Fitting an antibody to a helical patch on an archaeal DUF1699 protein

How does an antibody grip a surface that is part grease and part charge? On this archaeal DUF1699 family protein, the site combines nonpolar helical side chains with glutamates, a lysine and a loop of exposed backbone. A binder has to cover the nonpolar part without stranding polar groups that would otherwise be satisfied by water.

The target sequence, possibly one domain of the protein, is: MKIIKFTNKEKVIKEIEKGVEDEVVYLSIRPSIDVIVALLENDPNIRIILCPPSLYNLTSTRVKNALKKVGISLEKGSHKVGRPVKYNKRDIEEILKLYNSGIPVSKIANELGIPRRTIYYYLNKVKNNEL

The starting antibody Fv is: VH: QVQLTESGPGLVAPSQSLSITCTVSGFSLTKHNVHWVRQPPGKGLEWLVVIRSDDRKYYNSALKSRLSISKDNSKSQVFLKMNSLQTDDTAMYYCARFKQGNYWGQGTTLTVSS VL: DIELTQSPATLSVTPGDSVSLSCRASQSVKYRLHWYQQKSHESPRLLIKYIFFLDSGIPSRFSGSGSGTDFTLSINSVETEDFGMYFCQQSYSPTLTFGGGTKLEIK

This is the structural model for those sequences.
Amino acid sequence: MKIIKFTNKEKVIKEIEKGVEDEVVYLSIRPSIDVIVALLENDPNIRIILCPPSLYNLTSTRVKNALKKVGISLEKGSHKVGRPVKYNKRDIEEILKLYNSGIPVSKIANELGIPRRTIYYYLNKVKNNEL
Amino acid sequence: QVQLTESGPGLVAPSQSLSITCTVSGFSLTKHNVHWVRQPPGKGLEWLVVIRSDDRKYYNSALKSRLSISKDNSKSQVFLKMNSLQTDDTAMYYCARFKQGNYWGQGTTLTVSS
Amino acid sequence: DIELTQSPATLSVTPGDSVSLSCRASQSVKYRLHWYQQKSHESPRLLIKYIFFLDSGIPSRFSGSGSGTDFTLSINSVETEDFGMYFCQQSYSPTLTFGGGTKLEIK
């Protein structure tokens, strides 16, 4: 995944113009037509643009339609800033085992050394079939 | 400011060779590809060849036995050669850059006539 | 090399008419299809890149559509400045190709 944190559109385009090979590109700005064209021109493998949920919601219908027409998915996501090292499948399975046994999330957090917000995050993903 | 300028002989006899030069300014040949495109009088555009920033070359398959391309990065020049000229090689010859903008030279006319 | 077939070869219209120009590729070029305009004695001018996206300064009466192998350039309400040649071009292959062109002329 290529992560582009610039908040100025001209800097975002300049970074893309260096060449990108990634299928997934994270943007900290609303995608615009200029940015889409720059990605098409400089990333032969582009398939997914990730952006924060707030910027996804502010992205115009015109831009969302343009992305769909060229086969690029716009998705809500984060570049994982402030998130600890990803917990592996085994850790997630252990969280689920303890939760399904009726153990409170606060106690699961203590037992595994995993923050409560991280446990709720994975429980919500499983509930929504996103794992 | 990005510019491309073609220079060539203008008039050439059949069976001889064409040599034309594209001089570029406002960008580096180490960072951008340059294409050659020709257009016979009253006819369409025919893509000929590209020389890439990394010196890789791709040719129109119908013409590749007669075409060669090279460049001098320090002089900002791209060189096109075409052998065994015939009267149907009479055309306007353009050099162009297609990425991060779309820039064409004004073209240079080649007439192949005895 | 990928062939691009444009039709019709000539299209005669009155200013104010709306027109569509066709480009068909011999194999899929995905979304890497572009449109150029050329007026007499001028270098080609890029109109539309990647099927849909107008180049800077191109009027909104121009639009592109299509996918894969079948592409259309549309001009809504043709103006007198629009008469000339129109070419499609693919950049999917490292060996680029242009269509044969469509001449848009005044009826």
């Amino acid at each position: 995944m290529k992560i582009i944190k610039f908040t100025n559109k001209e800097k975002v385009i300049k970074e893309i113009e260096k060449g990108v090979e990634d299928e997934v590109v994270y943007l900290s700005i609303r995608p615009s037509i200029d940015v889409i064209v720059a990605l098409l021109e400089n990333d032969p493998n582009i398939r997914i643009i990730l952006c924060p949920p707030s910027l996804y919601n502010l992205t115009s219908t015109r831009v969302k339609n343009a992305l769909k027409k060229v086969g690029i998915s716009l998705e809500k996501g984060s570049h994982k800033v402030g998130r600890p090292v990803k917990y592996n499948k085994r850790d997630i399975e252990e969280i689920l085992k303890l939760y399904n046994s009726g153990i409170p999330v606060s106690k699961i957090a203590n037992e595994l050394g995993i923050p409560r917000r991280t446990i709720y995050y994975y429980l919500n993903k499983v509930k929504n079939n996103e794992l | 400011q990005v510019q491309l300028t073609e220079s060539g002989p203008g008039l050439v006899a059949p069976s001889q060779s064409l040599s034309i030069t594209c001089t570029v300014s406002g960008f580096s040949l180490t960072k951008h590809n340059v294409h050659w495109v020709r257009q016979p009088p009253g006819k369409g555009l025919e893509w000929l060849v590209v020389i890439r920033s990394d010196d890789r070359k791709y040719y129109n398959s119908a013409l590749k036995s007669r075409l060669s391309i090279s460049k001098d990065n320090s002089k900002s020049q791209v060189f096109l050669k075409m052998n065994s000229l015939q009267t149907d090689d009479t055309a306007m010859y353009y050099c162009a850059r297609f990425k991060q903008g779309n820039y064409w030279g004004q073209g240079t006319t080649l007439t192949v006539s005895s | 090399d990928i062939e691009l077939t444009q039709s019709p070869a000539t299209l005669s219209v009155t200013p104010g008419d709306s027109v569509s120009l066709s480009c068909r590729a011999s194999q899929s070029v995905k979304y890497r299809l572009h449109w150029y305009q050329q007026k007499s004695h001028e270098s080609p001018r890029l109109l539309i890149k990647y099927i849909f996206f107008l180049d800077s300064g191109i009027p909104s009466r121009f639009s592109g559509s299509g996918s894969g192998t079948d592409f259309t350039l549309s001009i809504n309400s043709v103006e007198t400045e629009d008469f000339g040649m129109y070419f499609c071009q693919q950049s999917y292959s490292p060996t680029l190709t242009f269509g044969g062109g469509t001449k848009l002329e005044i009826k």

Numbering runs sequentially along each chain. Antibody residues are marked VH or VL, and unmarked residues belong to the target. Every structure and binding effect here is a computational prediction, not a measurement. Each variant is built on and compared with the incumbent, the best design so far.

The first variant changes VH Phe98 to Tyr and VH Lys99 to Tyr, both in CDR-H3. The phenylalanine only grazes Glu41, while the lysine packs against it. Computed binding goes down sharply, and no reliable pose emerges. Losing a positive charge beside a glutamate may hurt, but the two replacements cannot be judged separately.

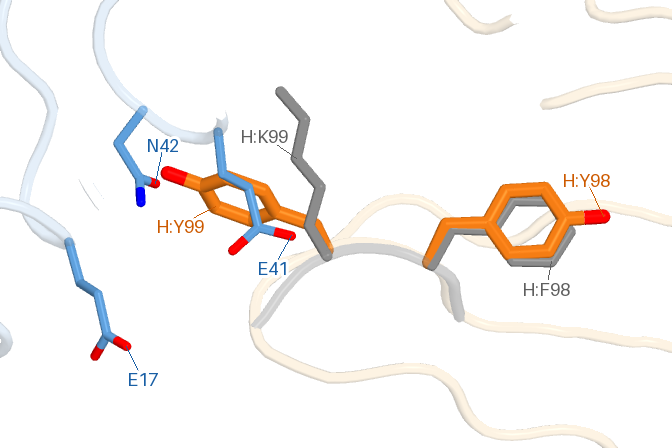
VH Phe98 to Tyr and VH Lys99 to Tyr, overlaid on the earlier pose near Glu17, Glu41 and Asn42, with old side chains gray, new ones orange and target residues blue. Here and below, any dashes link polar atoms that lie close in one sampled model; the text counts only contacts that most of the models share.

Next, VH Gln100 to Lys is paired with VL Phe52 to Asp. The glutamine packs on Glu17 and hydrogen-bonds to its backbone and to Asn42, while its own backbone bonds to Glu41. The phenylalanine, in CDR-L2, rests on Lys69 and Val70. This variant is expected to be a much weaker binder, and it cannot be placed with confidence. Disrupted hydrogen bonds or a carboxylate beside Val70 could be responsible.

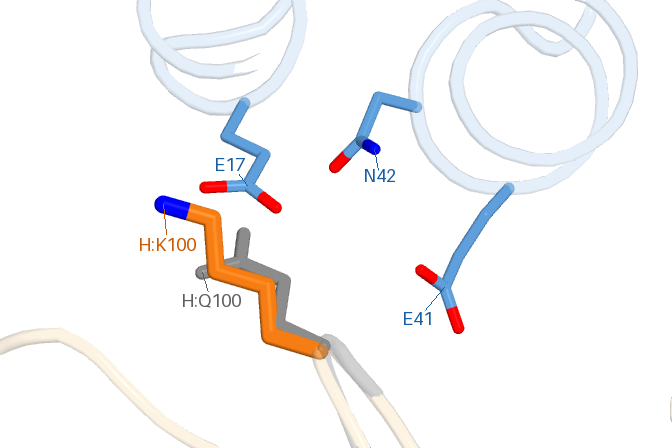
VH Gln100 to Lys, overlaid on the earlier pose with Glu17, Glu41 and Asn42.

VL Tyr50 to Val changes a CDR-L2 residue lying across Val37, Leu40 and Glu41. Computed binding goes down steeply, leaving no dependable pose. Valine is probably too short to cover the same stretch of helix.

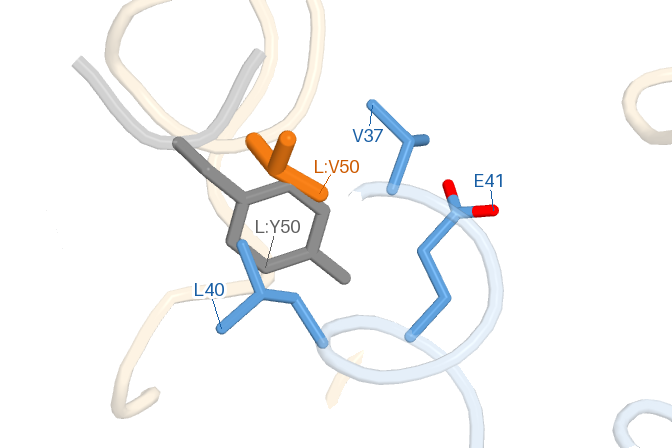
VL Tyr50 to Val, with Val37, Leu40 and Glu41.

In the same loop, VL Phe53 to Val replaces a ring that touches Ile33, Val37, Leu40, Ala66 and Val70. The result is expected to be a far weaker binder. Valine reaches only Ile33 and Val37, and although VL Phe52 picks up Ala66, VH Gln100 loses its backbone bond to Glu41. The ring seems to bridge nonpolar residues that a short side chain cannot span.

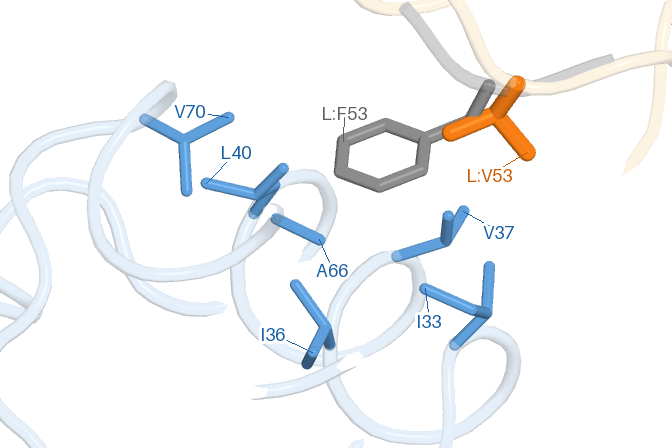
VL Phe53 to Val, with Ile33, Val37, Leu40, Ala66 and Val70.

VL Phe53 to Trp offers that same nonpolar cluster a larger ring. Computed binding goes down by a wide margin, and the pose becomes uncertain. Taken with valine, this suggests a space that suits phenylalanine's size and shape.

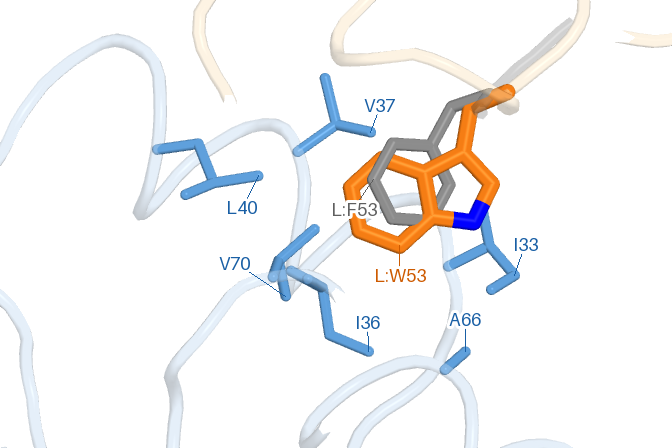
VL Phe53 to Trp, with Ile33, Val37, Leu40, Ala66 and Val70.

The framework residue VL Lys49 packs on Val37, and the next variant takes VL Lys49 to Ile. It is expected to be a weaker binder. Isoleucine still touches Val37, so the contacts do not explain the drop. Lysine's charge may be useful with Glu41 nearby.

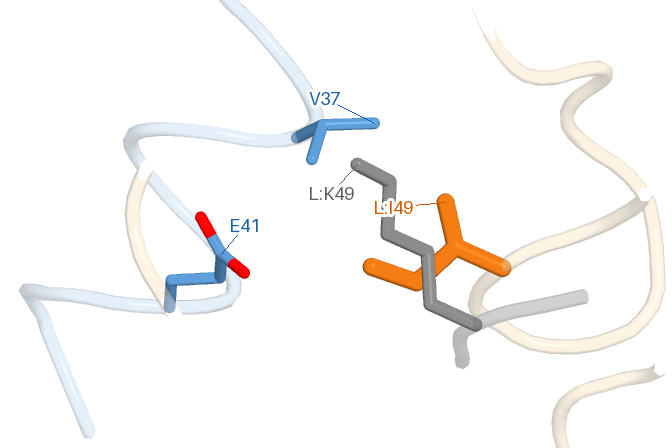
VL Lys49 to Ile, with Val37 and Glu41.

VL Phe52 to Met comes together with VL Leu54 to Gln. The phenylalanine lies on Lys69 and Val70, whereas the leucine has no steady contact with the target. Computed binding goes up, and this variant becomes the incumbent. Methionine packs on Ala66 and Lys69, and the glutamine stays out of steady contact. A slimmer side chain may fit better at VL 52, though either replacement could account for the gain.

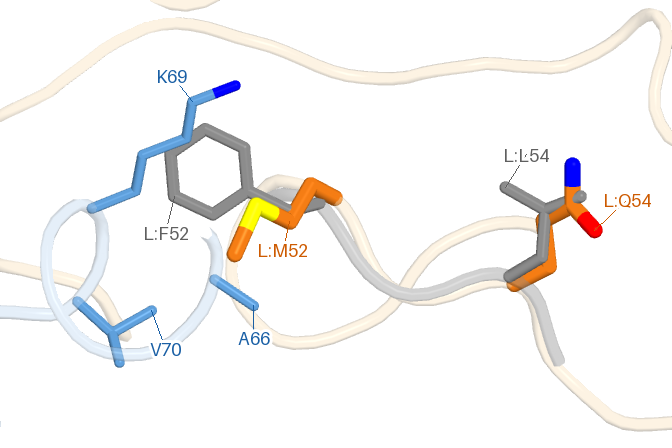
VL Phe52 to Met and VL Leu54 to Gln, with Ala66, Lys69 and Val70.

VL Met52 to Val then shortens the side chain touching Ala66 and Lys69. The variant is expected to be a stronger binder and takes over as the incumbent, keeping VL Gln54. Valine packs only on Lys69, so added contact is not the explanation. Perhaps a compact side chain crowds its neighbors less, or gives up less freedom on binding.

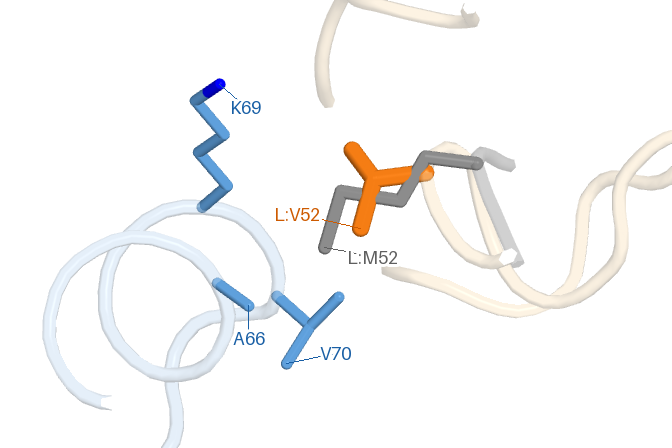
VL Met52 to Val, with Ala66, Lys69 and Val70.

On this background, VL Phe53 to Val is tried again, with the ring now touching Ile33, Ile36, Val37, Leu40 and Ala66. Computed binding goes down heavily. Valine merely brushes Ile33 and Val37, and VL Tyr50 loses Val37. VL Val52 gains Ala66, and VH Lys99 trades packing on Glu41 for a bond to its backbone, but neither shift appears to make up for the missing ring.

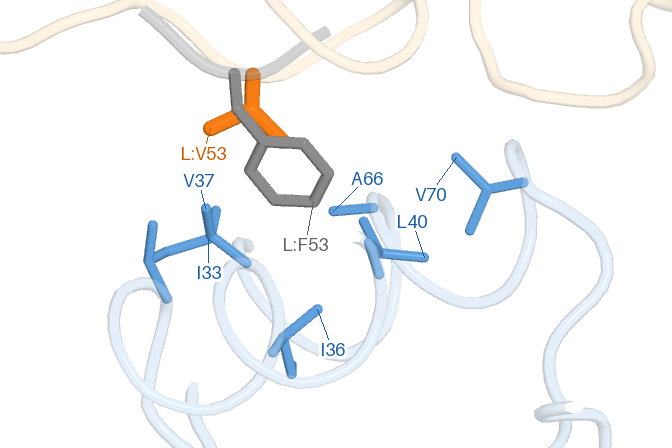
VL Phe53 to Val beside Ile33, Ile36, Val37, Leu40 and Ala66.

VH Gln100 to Tyr alters a residue that, in the incumbent, packs on Glu17 and bonds through its backbone to Glu41. A much weaker binder is expected. Tyrosine keeps Glu17 and bonds to Asn42, and VL Val52 gains Ala66, but the bond to Glu41 is gone. The bulky ring may displace the loop's backbone.

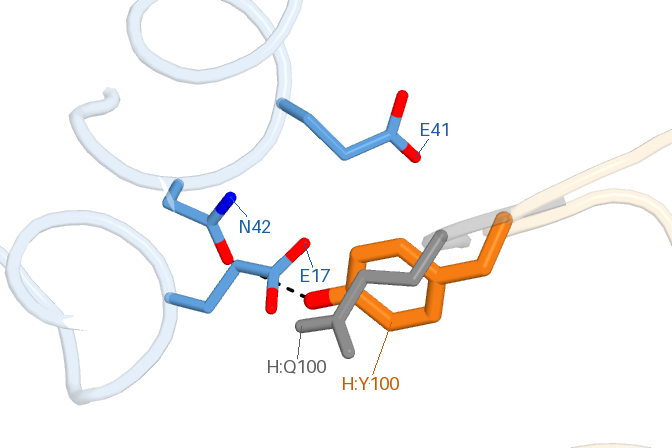
VH Gln100 to Tyr, with Glu17, Glu41 and Asn42.

VH Gln100 to Lys, this time alone, starts from the same contacts with Glu17 and Glu41. Computed binding goes down. Lysine preserves both, so the contacts leave the loss unexplained. Glutamine's neutral amide may simply suit this polar spot better, despite the neighboring acids.

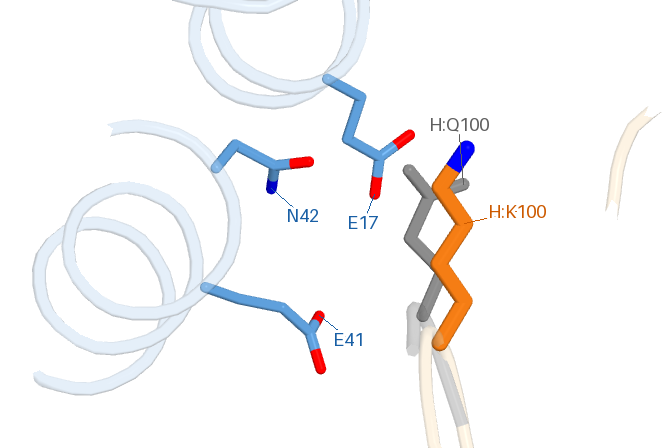
VH Gln100 to Lys, with Glu17, Glu41 and Asn42.

Another variant combines VH Lys99 to Glu with VL Tyr31 to Phe. The lysine packs on Glu41. The tyrosine, in CDR-L1, now packs on Leu40 and Val70 and hydrogen-bonds to the Leu40 backbone. Computed binding goes down drastically, with no trustworthy pose. One replacement puts an acid beside an acid and the other removes a bonding hydroxyl, so either or both may be at fault.

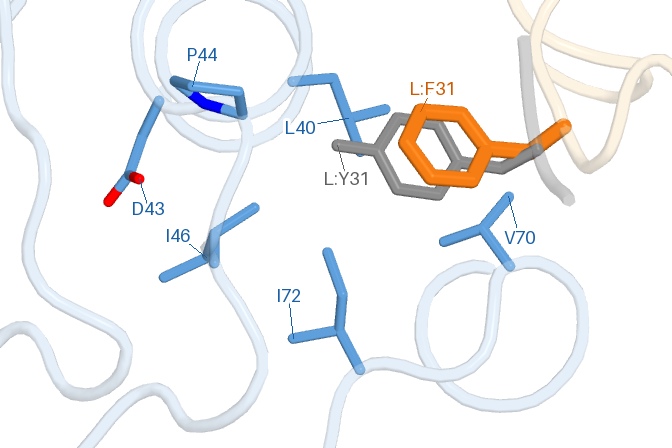
VL Tyr31 to Phe, with Leu40, Asp43, Pro44, Ile46 and Val70.

VL Tyr31 to Met puts a flexible chain in place of the ring that packs on Leu40 and Val70 and bonds to the Leu40 backbone. This is expected to be a weaker binder. Methionine retains the packing but not the hydrogen bond. VL Arg32 gains Pro44 packing and bonds to the Asp43 and Pro44 backbone, while VH Lys99 loses its packing on Glu41 and VL Tyr50 loses Val37. Nonpolar contact alone apparently cannot stand in for tyrosine.

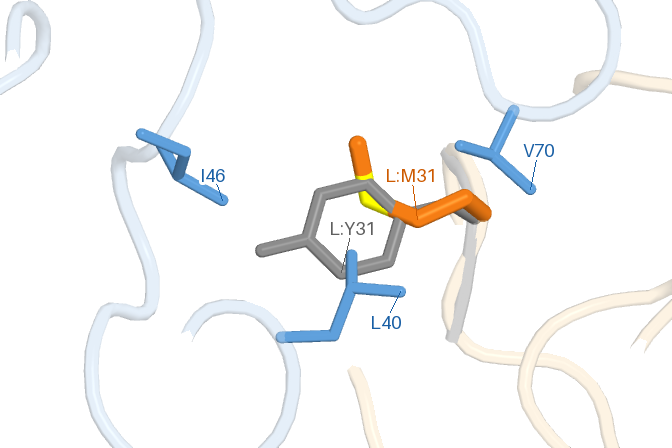
VL Tyr31 to Met, with the old binder overlaid on the new pose near Leu40, Ile46 and Val70.

With VL Tyr31 to Val, a short branched side chain faces those same partners, Leu40 and Val70. Computed binding goes down. Only Val70 remains in contact, and VL Tyr50 again loses Val37. Valine likely lacks both the reach and the hydroxyl that this position uses.

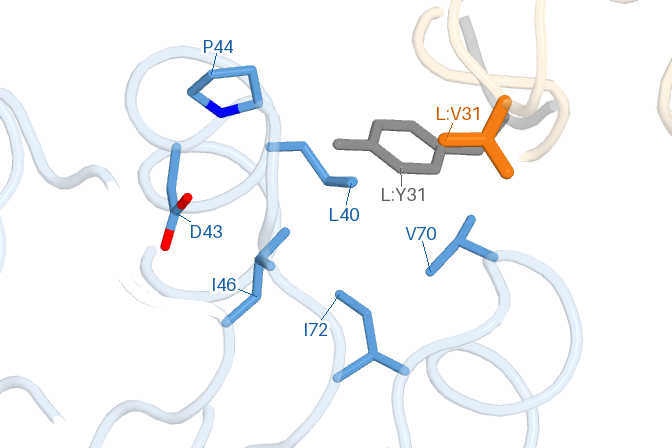
VL Tyr31 to Val, with Leu40, Asp43, Pro44, Ile46 and Val70.

Next door, VL Lys30 to Arg changes a residue with no steady target contact. Computed binding goes up, making this the new incumbent. Arginine hydrogen-bonds to the backbone of Pro44 and Ile46, while VL Tyr31 gains packing on Ile46 and VL Arg32 on Pro44. Its broad guanidinium group is well suited to backbone carbonyls, which seems to outweigh the like charge of nearby Arg47.

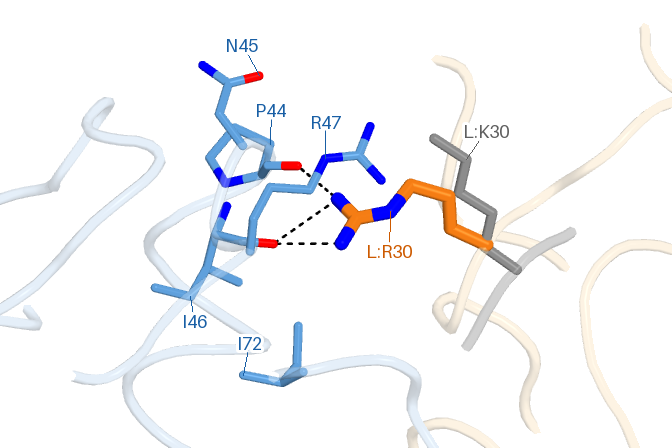
VL Lys30 to Arg, with Pro44, Asn45, Ile46 and Arg47.

VL Tyr31 to Leu replaces a side chain that now packs on Leu40, Ile46 and Val70 and bonds to the backbone of Leu40 and Asp43. The variant is expected to be a far weaker binder, and no convincing pose is found. Like methionine and valine, leucine has neither ring nor hydroxyl, which probably matters here.

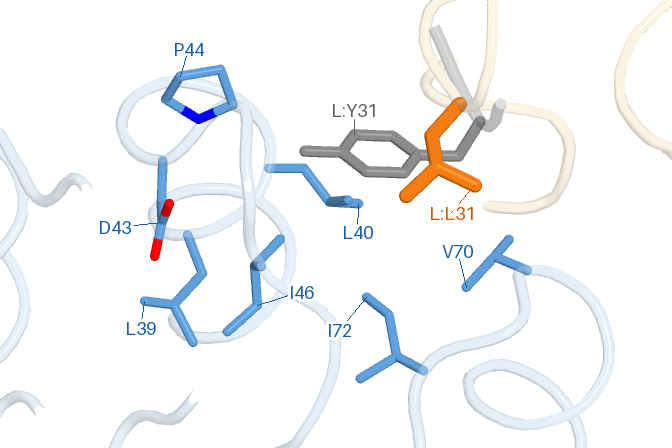
VL Tyr31 to Leu, with Leu40, Asp43, Pro44, Ile46 and Val70.

The best design overall carries VL Lys30 to Arg, VL Phe52 to Val and VL Leu54 to Gln. It is expected to be a much stronger binder than the starting antibody, and its interface is predicted with confidence.

Its sequence is: VH: QVQLTESGPGLVAPSQSLSITCTVSGFSLTKHNVHWVRQPPGKGLEWLVVIRSDDRKYYNSALKSRLSISKDNSKSQVFLKMNSLQTDDTAMYYCARFKQGNYWGQGTTLTVSS VL: DIELTQSPATLSVTPGDSVSLSCRASQSVRYRLHWYQQKSHESPRLLIKYIVFQDSGIPSRFSGSGSGTDFTLSINSVETEDFGMYFCQQSYSPTLTFGGGTKLEIK

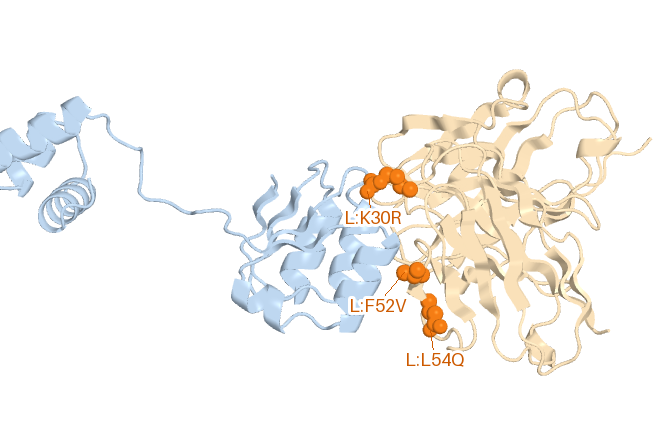
The whole final complex, with the target pale blue, the antibody pale orange and side chains that differ from the start as orange spheres.

For this target, the predictions favor an aromatic core: phenylalanine at VL 53 against Ile33, Val37, Leu40 and Ala66, tyrosine at VL 50 across Val37, Leu40 and Glu41, and tyrosine at VL 31 to combine packing with bonds to the target's backbone. Around that core they favor arginine at VL 30 for the Pro44 to Ile46 loop, a compact valine at VL 52 and lysine at VL 49. VL Arg32 also bonds to the target's backbone, though it is never varied. By Glu17, Glu41 and Asn42, they favor glutamine at VH 100 and, less certainly, lysine at VH 99, which is only replaced alongside other changes.

The replacements to avoid, on these predictions, are nonaromatic side chains in that core, tryptophan at VL 53, isoleucine at VL 49, and tyrosine or lysine at VH 100. New acids at VH 99 or VL 52 are also suspect, although neither is tested alone.